# Tuning a helical minibinder against glycine cleavage system H protein

The binder covers a patch where valines and a tyrosine lie among acidic side chains, spread over strands, loops and a helical stretch. The target is glycine cleavage system H protein from Pseudomonadota.

Target sequence: MSAVPDNLKYAKTHEWAKMEDDNIIRVGITDFAQEELGDLVYIELPELGRKVTAQEQCAVVESVKTASDLFSPVSGEVVAVNEALVDEPEQVNDDAYGTWLFCINANDPSELDALMNADAYQQMIEQ

Starting binder, 83 residues: LRELERALERLKREAVRELQRIRSVEDLERAAREFRRRAIQRFLRFVERGGDYDAGIRLYRRIIREFYREYMRRKAEVRAANR

Backbone model:
């Protein structure tokens, strides 16, 4: 099991979130999540400009085993999507923490305070 | 593997043709989900019958990618028509 980076925030639904400059939140899935899903075959990314609320379903990942909904960690607007994942969803399997899915321009970045730090997330997935 | 390729190519061509008749984003999304459901079932059957998983998944991923390019093109057309 890969080490959980200590510079990210984590949702119970296994998204990681990174605060960037200018209230931009970068979102991906954890190494634990990609391991549990198996080989990814399709990722449905949110549309640019979509307004979302915290915990709203906004993306889907599909593997050979199952499909899983992904949720926005914060309220805001989708301002970037990782278009390479349309062609190569397996990049997430290869490097989950290095492969972002989408970015949100957060209305209120303090919503990240509701997410787990690395230690709490590590504790959760070890149970 | 050649048999899986022919089957998936046929499914893709049929699904892409169906996309051309669809005039709403919601129906396009439903059609795409149905195509993926059929395609994954065909891939899983191939693996269950002893097919080479690595070769099969590379083929499956290519077919999905090709379908998705047509799907995104068609989705953009439908959105433009509905403005």
């Amino acid at each position: 099991m890969s080490a959980v980076p200590d510079n990210l925030k984590y949702a119970k639904t296994h998204e990681w979130a990174k605060m960037e400059d200018d209230n931009i939140i970068r979102v991906g899935i954890t190494d634990f999540a990609q391991e549990e899903l198996g080989d990814l075959v399709y990722i449905e990314l949110p549309e640019l400009g979509r307004k979302v609320t915290a915990q709203e379903q906004c993306a889907v990942v599909e593997s050979v085993k199952t499909a899983s909904d992904l949720f926005s960690p914060v309220s805001g607007e989708v301002v970037a999507v990782n278009e390479a994942l349309v062609d190569e969803p397996e990049q997430v399997n290869d490097d989950a923490y290095g492969t972002w899915l989408f970015c949100i321009n957060a209305n209120d970045p303090s919503e990240l305070d509701a997410l787990m730090n690395a230690d709490a997330y590590q504790q959760m997935i070890e149970q | 593997l050649r048999e899986l390729e022919r089957a998936l190519e046929r499914l893709k061509r049929e699904a892409v043709r169906e996309l051309q008749r669809i005039r709403s984003v919601e129906d396009l999304e439903r059609a795409a989900r149905e195509f993926r459901r059929r395609a994954i079932q065909r891939f899983l059957r191939f693996v269950e019958r002893g097919g080479d998983y690595d070769a099969g998944i590379r083929l499956y991923r290519r077919i999905i990618r090709e379908f998705y390019r047509e799907y995104m093109r068609r989705k953009a057309e439908v959105r433009a028509a509905n403005r």

Binder helices 2 and 3 pack against target V41, Y42 and V64, while their arginines pair with target E47, E62, D87 and E90. All structures and outcomes here come from computation, with nothing measured at the bench. Each candidate adds one binder mutation to the baseline, meaning the best design so far.

## 1. R79->P

R79->P scores about level with the baseline. Near the end of helix 3, R79 forms a salt bridge with target E47, whereas proline has no lasting target contact. That bridge seems dispensable, and a helix breaker probably does little harm so near the terminus. The baseline keeps R79.

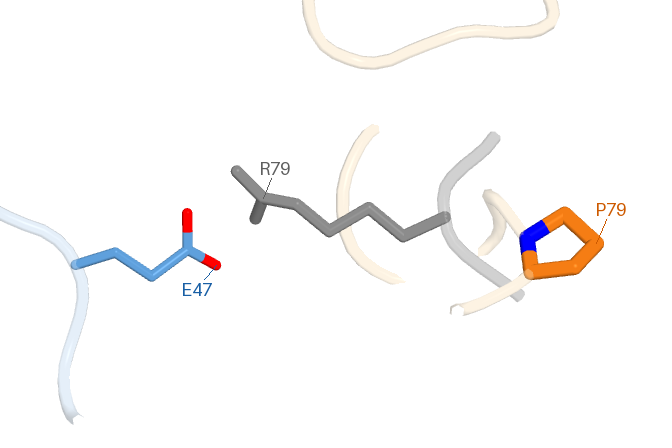
R79->P beside target E47, with the old side chain gray, the new one orange and target residues blue. In every panel, a dashed line is a polar contact in that particular model; the text counts only contacts that most of the models share.

## 2. K75->R

With K75->R, predicted affinity is essentially unchanged. The lysine on helix 3 only grazes target E47, and arginine turns that into a salt bridge. Neither losing nor adding a bridge to this glutamate matters much, perhaps because water competes for exposed charges. K75 stays.

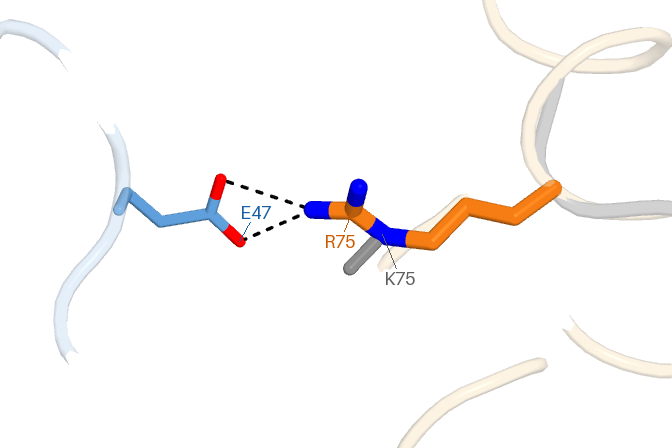
K75->R near target E47, with the old binder laid onto the new pose.

## 3. R36->Y

The R36->Y candidate underperforms in silico. From helix 2, R36 lies against target Y42 and E62 and forms a salt bridge with the latter. Tyrosine cannot supply that charge, a plausible cause, although the mutant's placement is too uncertain to read its contacts. The mutation is dropped.

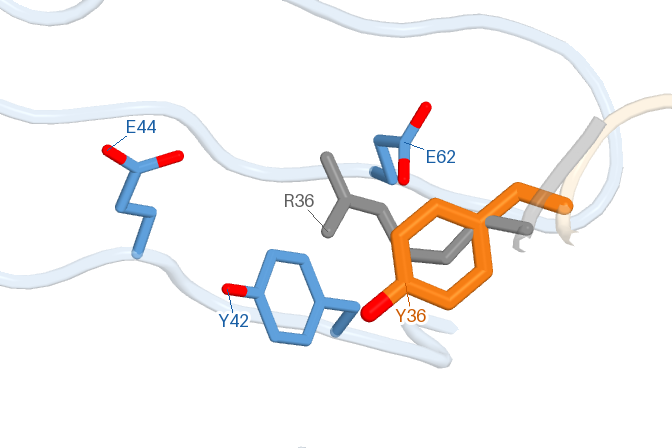
R36->Y with target Y42, E44 and E62.

## 4. A32->H

A32->H scores far above the baseline. Alanine on helix 2 makes no consistent contact, but histidine reaches target Y42 and packs against it. The larger side chain likely covers aromatic surface that a methyl group leaves open. H32 is carried forward.

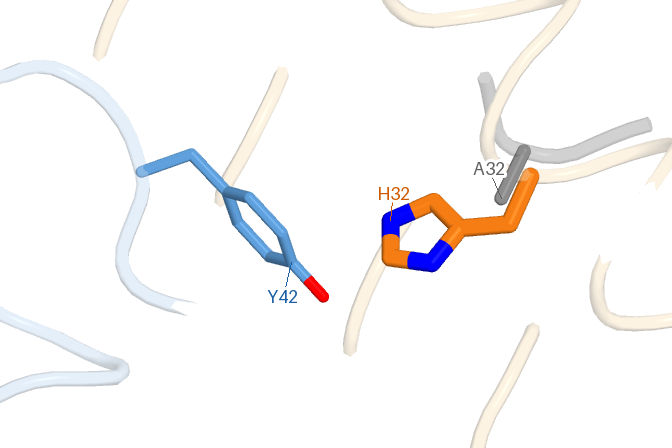
A32->H beside target Y42.

## 5. R69->Y

R69->Y is predicted to strengthen binding. On helix 3, the salt bridge to target D87 becomes a hydrogen bond, and the tyrosine also rests on target V86. Nearby, binder I64 gains contact with target Y42. Added packing with a retained polar link appears to outweigh the lost charge pair. Y69 joins the baseline.

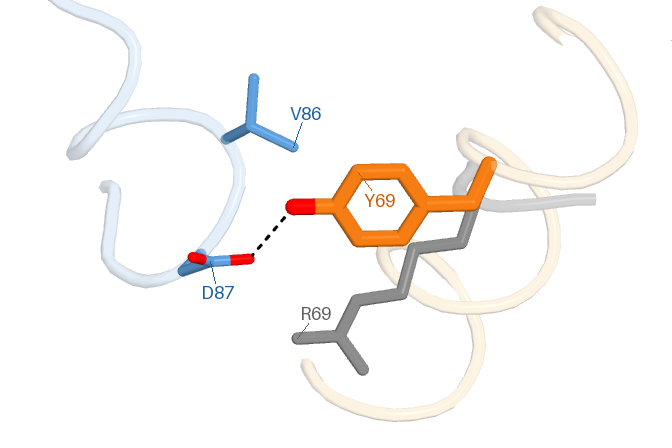
R69->Y with target V86 and D87.

## 6. Y68->K

Predicted affinity is much lower with Y68->K. Y68 on helix 3 sits against target Y42 and V86. Lysine touches both and adds a hydrogen bond to the backbone of target I43, while binder Y69 gains packing with target D87. However, binder Y53 and R61 lose packing with target D39 and V41, respectively. A thin, flexible chain probably fills this space less well than a ring, and Y68 is kept.

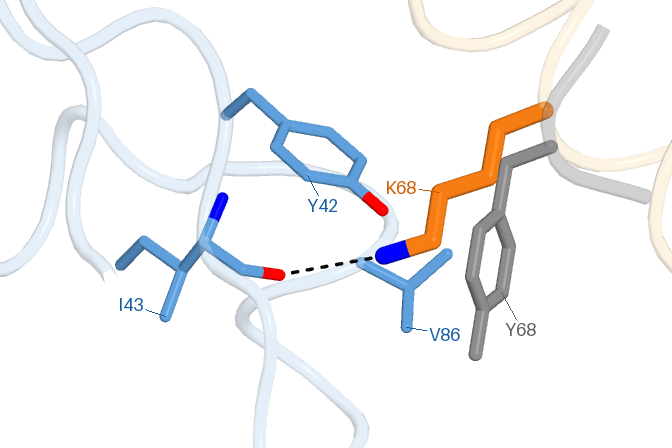
Y68->K with target Y42, I43 and V86.

## 7. R61->A

R61->A scores far below the baseline. R61 does several jobs from helix 3: it hydrogen-bonds to the backbone of target L40, packs against target V41 and E90, and forms a salt bridge with that glutamate. Alanine lacks the reach and polar groups for this, and the candidate cannot be placed reliably on the target. R61 remains.

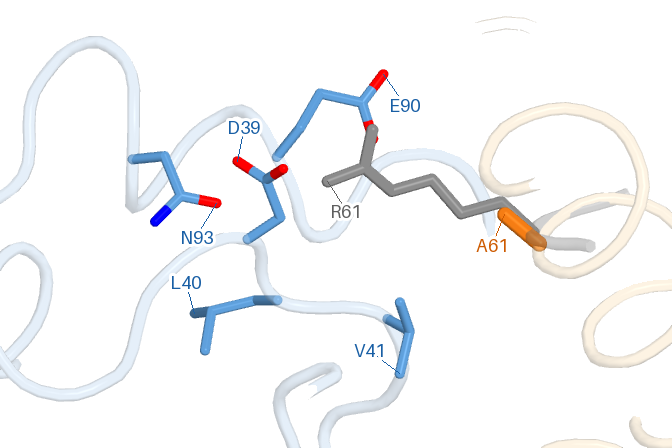
R61->A with target L40, V41 and E90.

## 8. Y68->R

Y68->R underperforms by a wide margin in silico. Like lysine, arginine contacts target Y42 and V86 and bonds to the backbone of target I43. Packing disappears between binder Y53 and target D39, and between binder Y69 and target V86. Both basic replacements suggest that the ring matters more here than a positive charge, however acidic the target. Y68 stays.

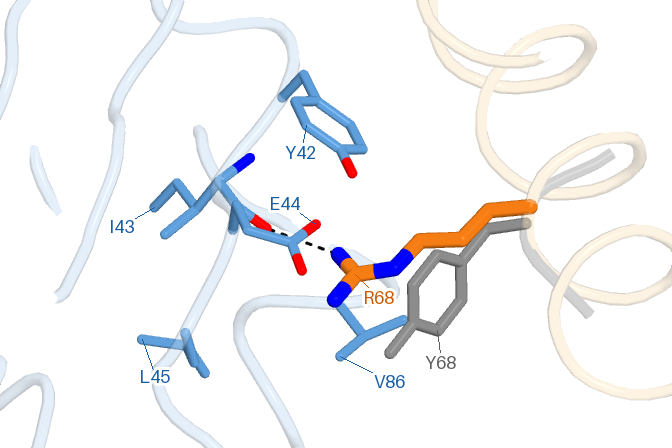
Y68->R with target Y42, I43, E44, L45 and V86.

## 9. R61->M

R61->M is predicted to weaken binding greatly. Methionine packs against target V41 and P89, but gives up the bond to the target L40 backbone and the bridge to target E90. Binder I40, Y53 and I64 also lose packing with target V64, D39 and Y42, respectively. Length alone seems insufficient, and arginine's polar tip may hold the wider interface in register. The baseline is unchanged.

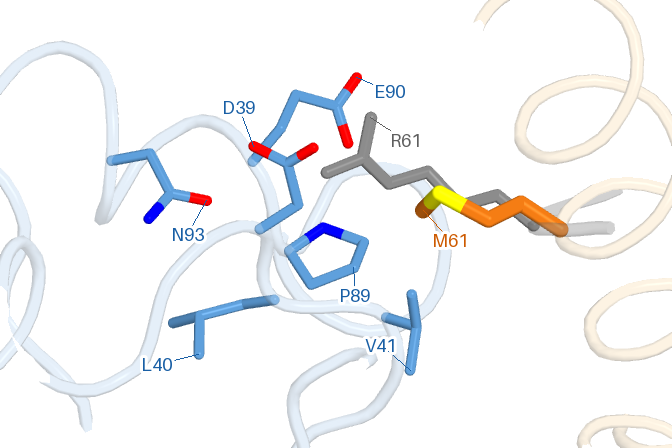
R61->M with target L40, V41, P89 and E90.

## 10. I57->N

The I57->N candidate scores far below the baseline. I57 on helix 3 nestles against target D39, V41 and V64. With asparagine there is no trustworthy model of the complex, so the explanation is tentative: a polar amide is a poor partner for two valines. I57 is retained.

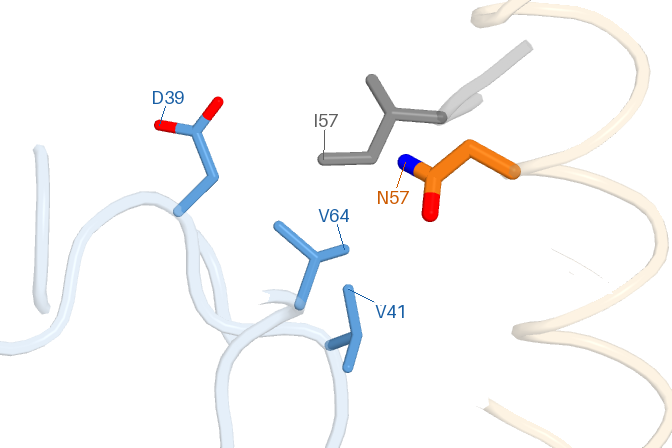
I57->N with target D39, V41 and V64.

## 11. Y60->L

Predicted affinity is much higher with Y60->L. Either side chain contacts target V41 from helix 3, so the difference shows in the neighbours. Binder I40 gains packing with target V41 and E62, and binder I64 also reaches that valine. The smaller leucine probably lets both helices settle more snugly around it. L60 enters the baseline alongside H32 and Y69.

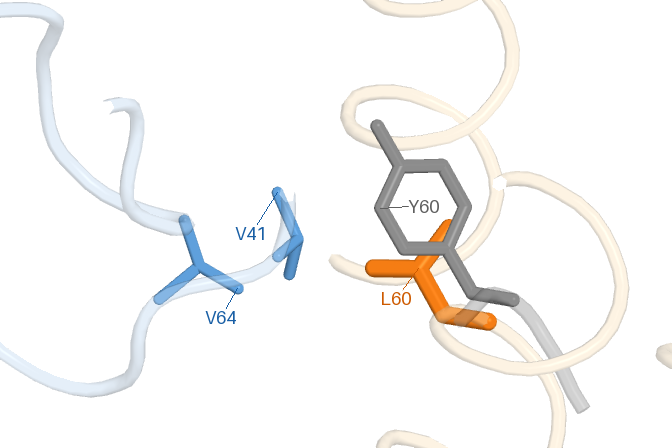
Y60->L with target V41 and V64.

## 12. R65->M

R65->M makes no appreciable difference in silico. R65 on helix 3 leans on target D87 and hydrogen-bonds to its backbone. Methionine preserves only the packing, which suggests that this hydrogen bond adds little. The baseline keeps R65.

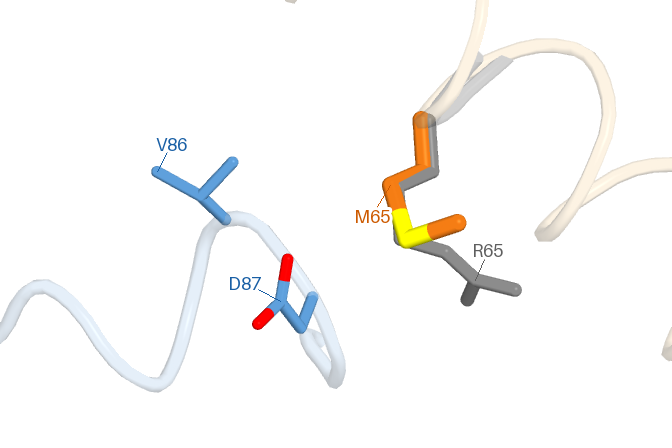
R65->M with target V86 and D87.

## 13. R38->Q

R38->Q scores on a par with the baseline. Neither side chain at this helix 2 position has a persistent target contact, which likely explains why removing the charge goes unnoticed. The mutation is not carried forward.

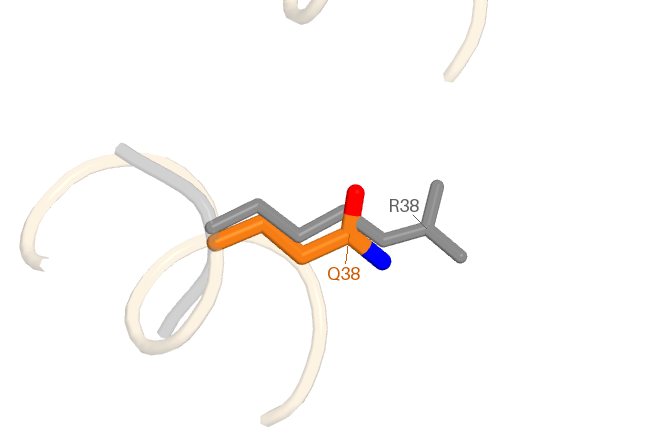
R38->Q, with no target residue close enough to draw.

## 14. L60->F

L60->F lowers predicted affinity. Phenylalanine still touches target V41, but the contacts that came with leucine vanish: binder I40 with target V41 and E62, and binder I64 with target V41. Since both aromatics trail leucine, ring bulk is a likelier problem than tyrosine's hydroxyl. L60 stays.

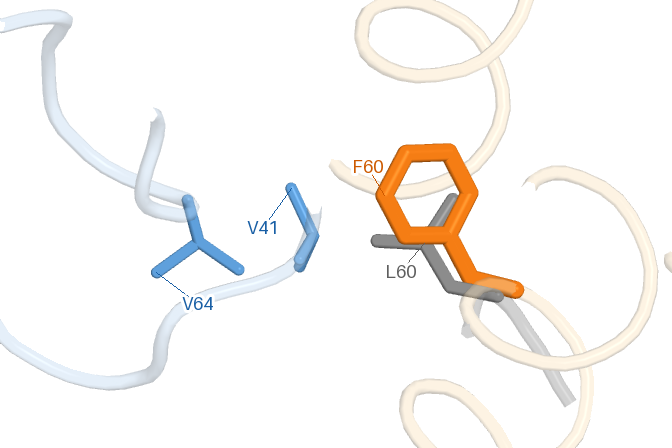
L60->F with target V41 and V64.

## 15. R61->A

On the baseline containing L60, R61->A again underperforms in silico, though less severely. Alanine keeps none of arginine's contacts with target L40, V41 and E90, and binder I40 loses its packing with target V41. The improved packing around L60 may cushion the loss without making up for it. R61 is kept.

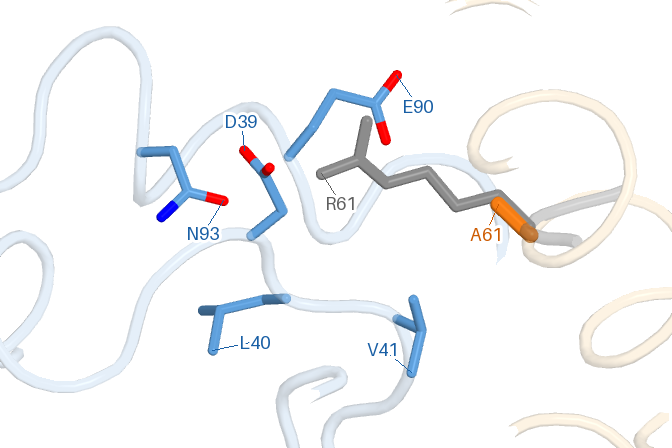
R61->A with target D39, L40, V41, E90 and N93.

## 16. R36->Y

Repeated on the current baseline, R36->Y is predicted to weaken binding sharply. Tyrosine maintains contact with target Y42, but the salt bridge to target E62 is gone. This supports the inference that charge pairing is the main contribution of R36, which stays.

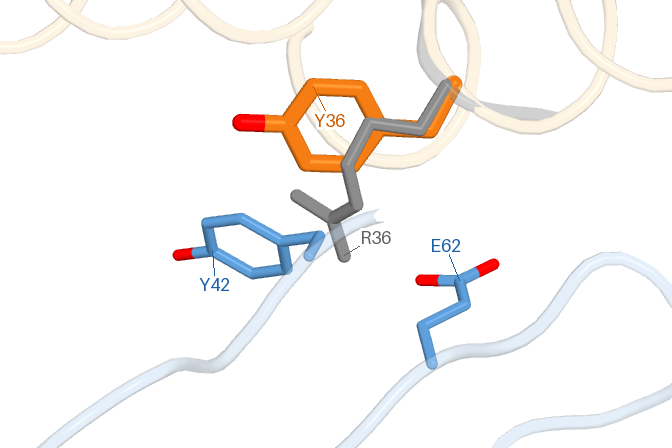
R36->Y with target Y42 and E62.

## The resulting design and what the predictions favor

The best design combines A32->H, Y60->L and R69->Y. It scores far above the start, and its interface is modelled with confidence.

Final sequence: LRELERALERLKREAVRELQRIRSVEDLERAHREFRRRAIQRFLRFVERGGDYDAGIRLLRRIIREFYYEYMRRKAEVRAANR

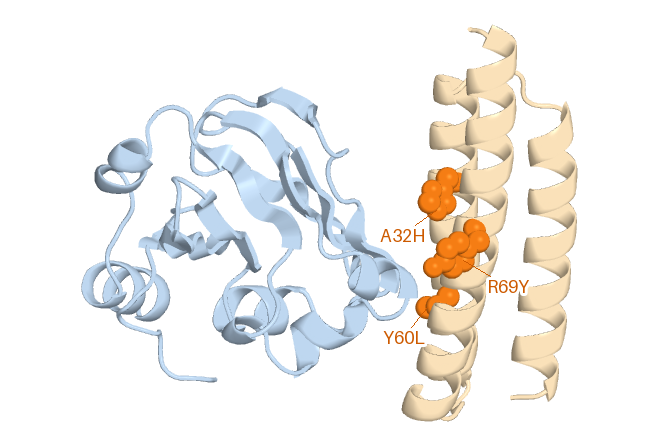
The final complex, with the target pale blue, the binder pale orange and side chains that differ from the start as orange spheres.

The predictions favor a closely fitted hydrophobic centre. Binder I40, L60 and I64 gather around target V41, while binder I40 and F43 cover target V64. Leucine is preferred to either aromatic tried at binder position 60, and isoleucine to asparagine at 57. Rings do well around target Y42 and V86, where the binder places H32, Y68 and Y69.

Positive charge is favored at two particular sites: binder R36 facing target E62, and binder R61 engaging target E90 and the target L40 backbone. Binder positions 38, 65, 75 and 79 each tolerate the one substitution tried. For higher predicted affinity, keep those two arginines, and avoid crowding position 60, making 57 polar or trading the ring at 68 for a basic side chain.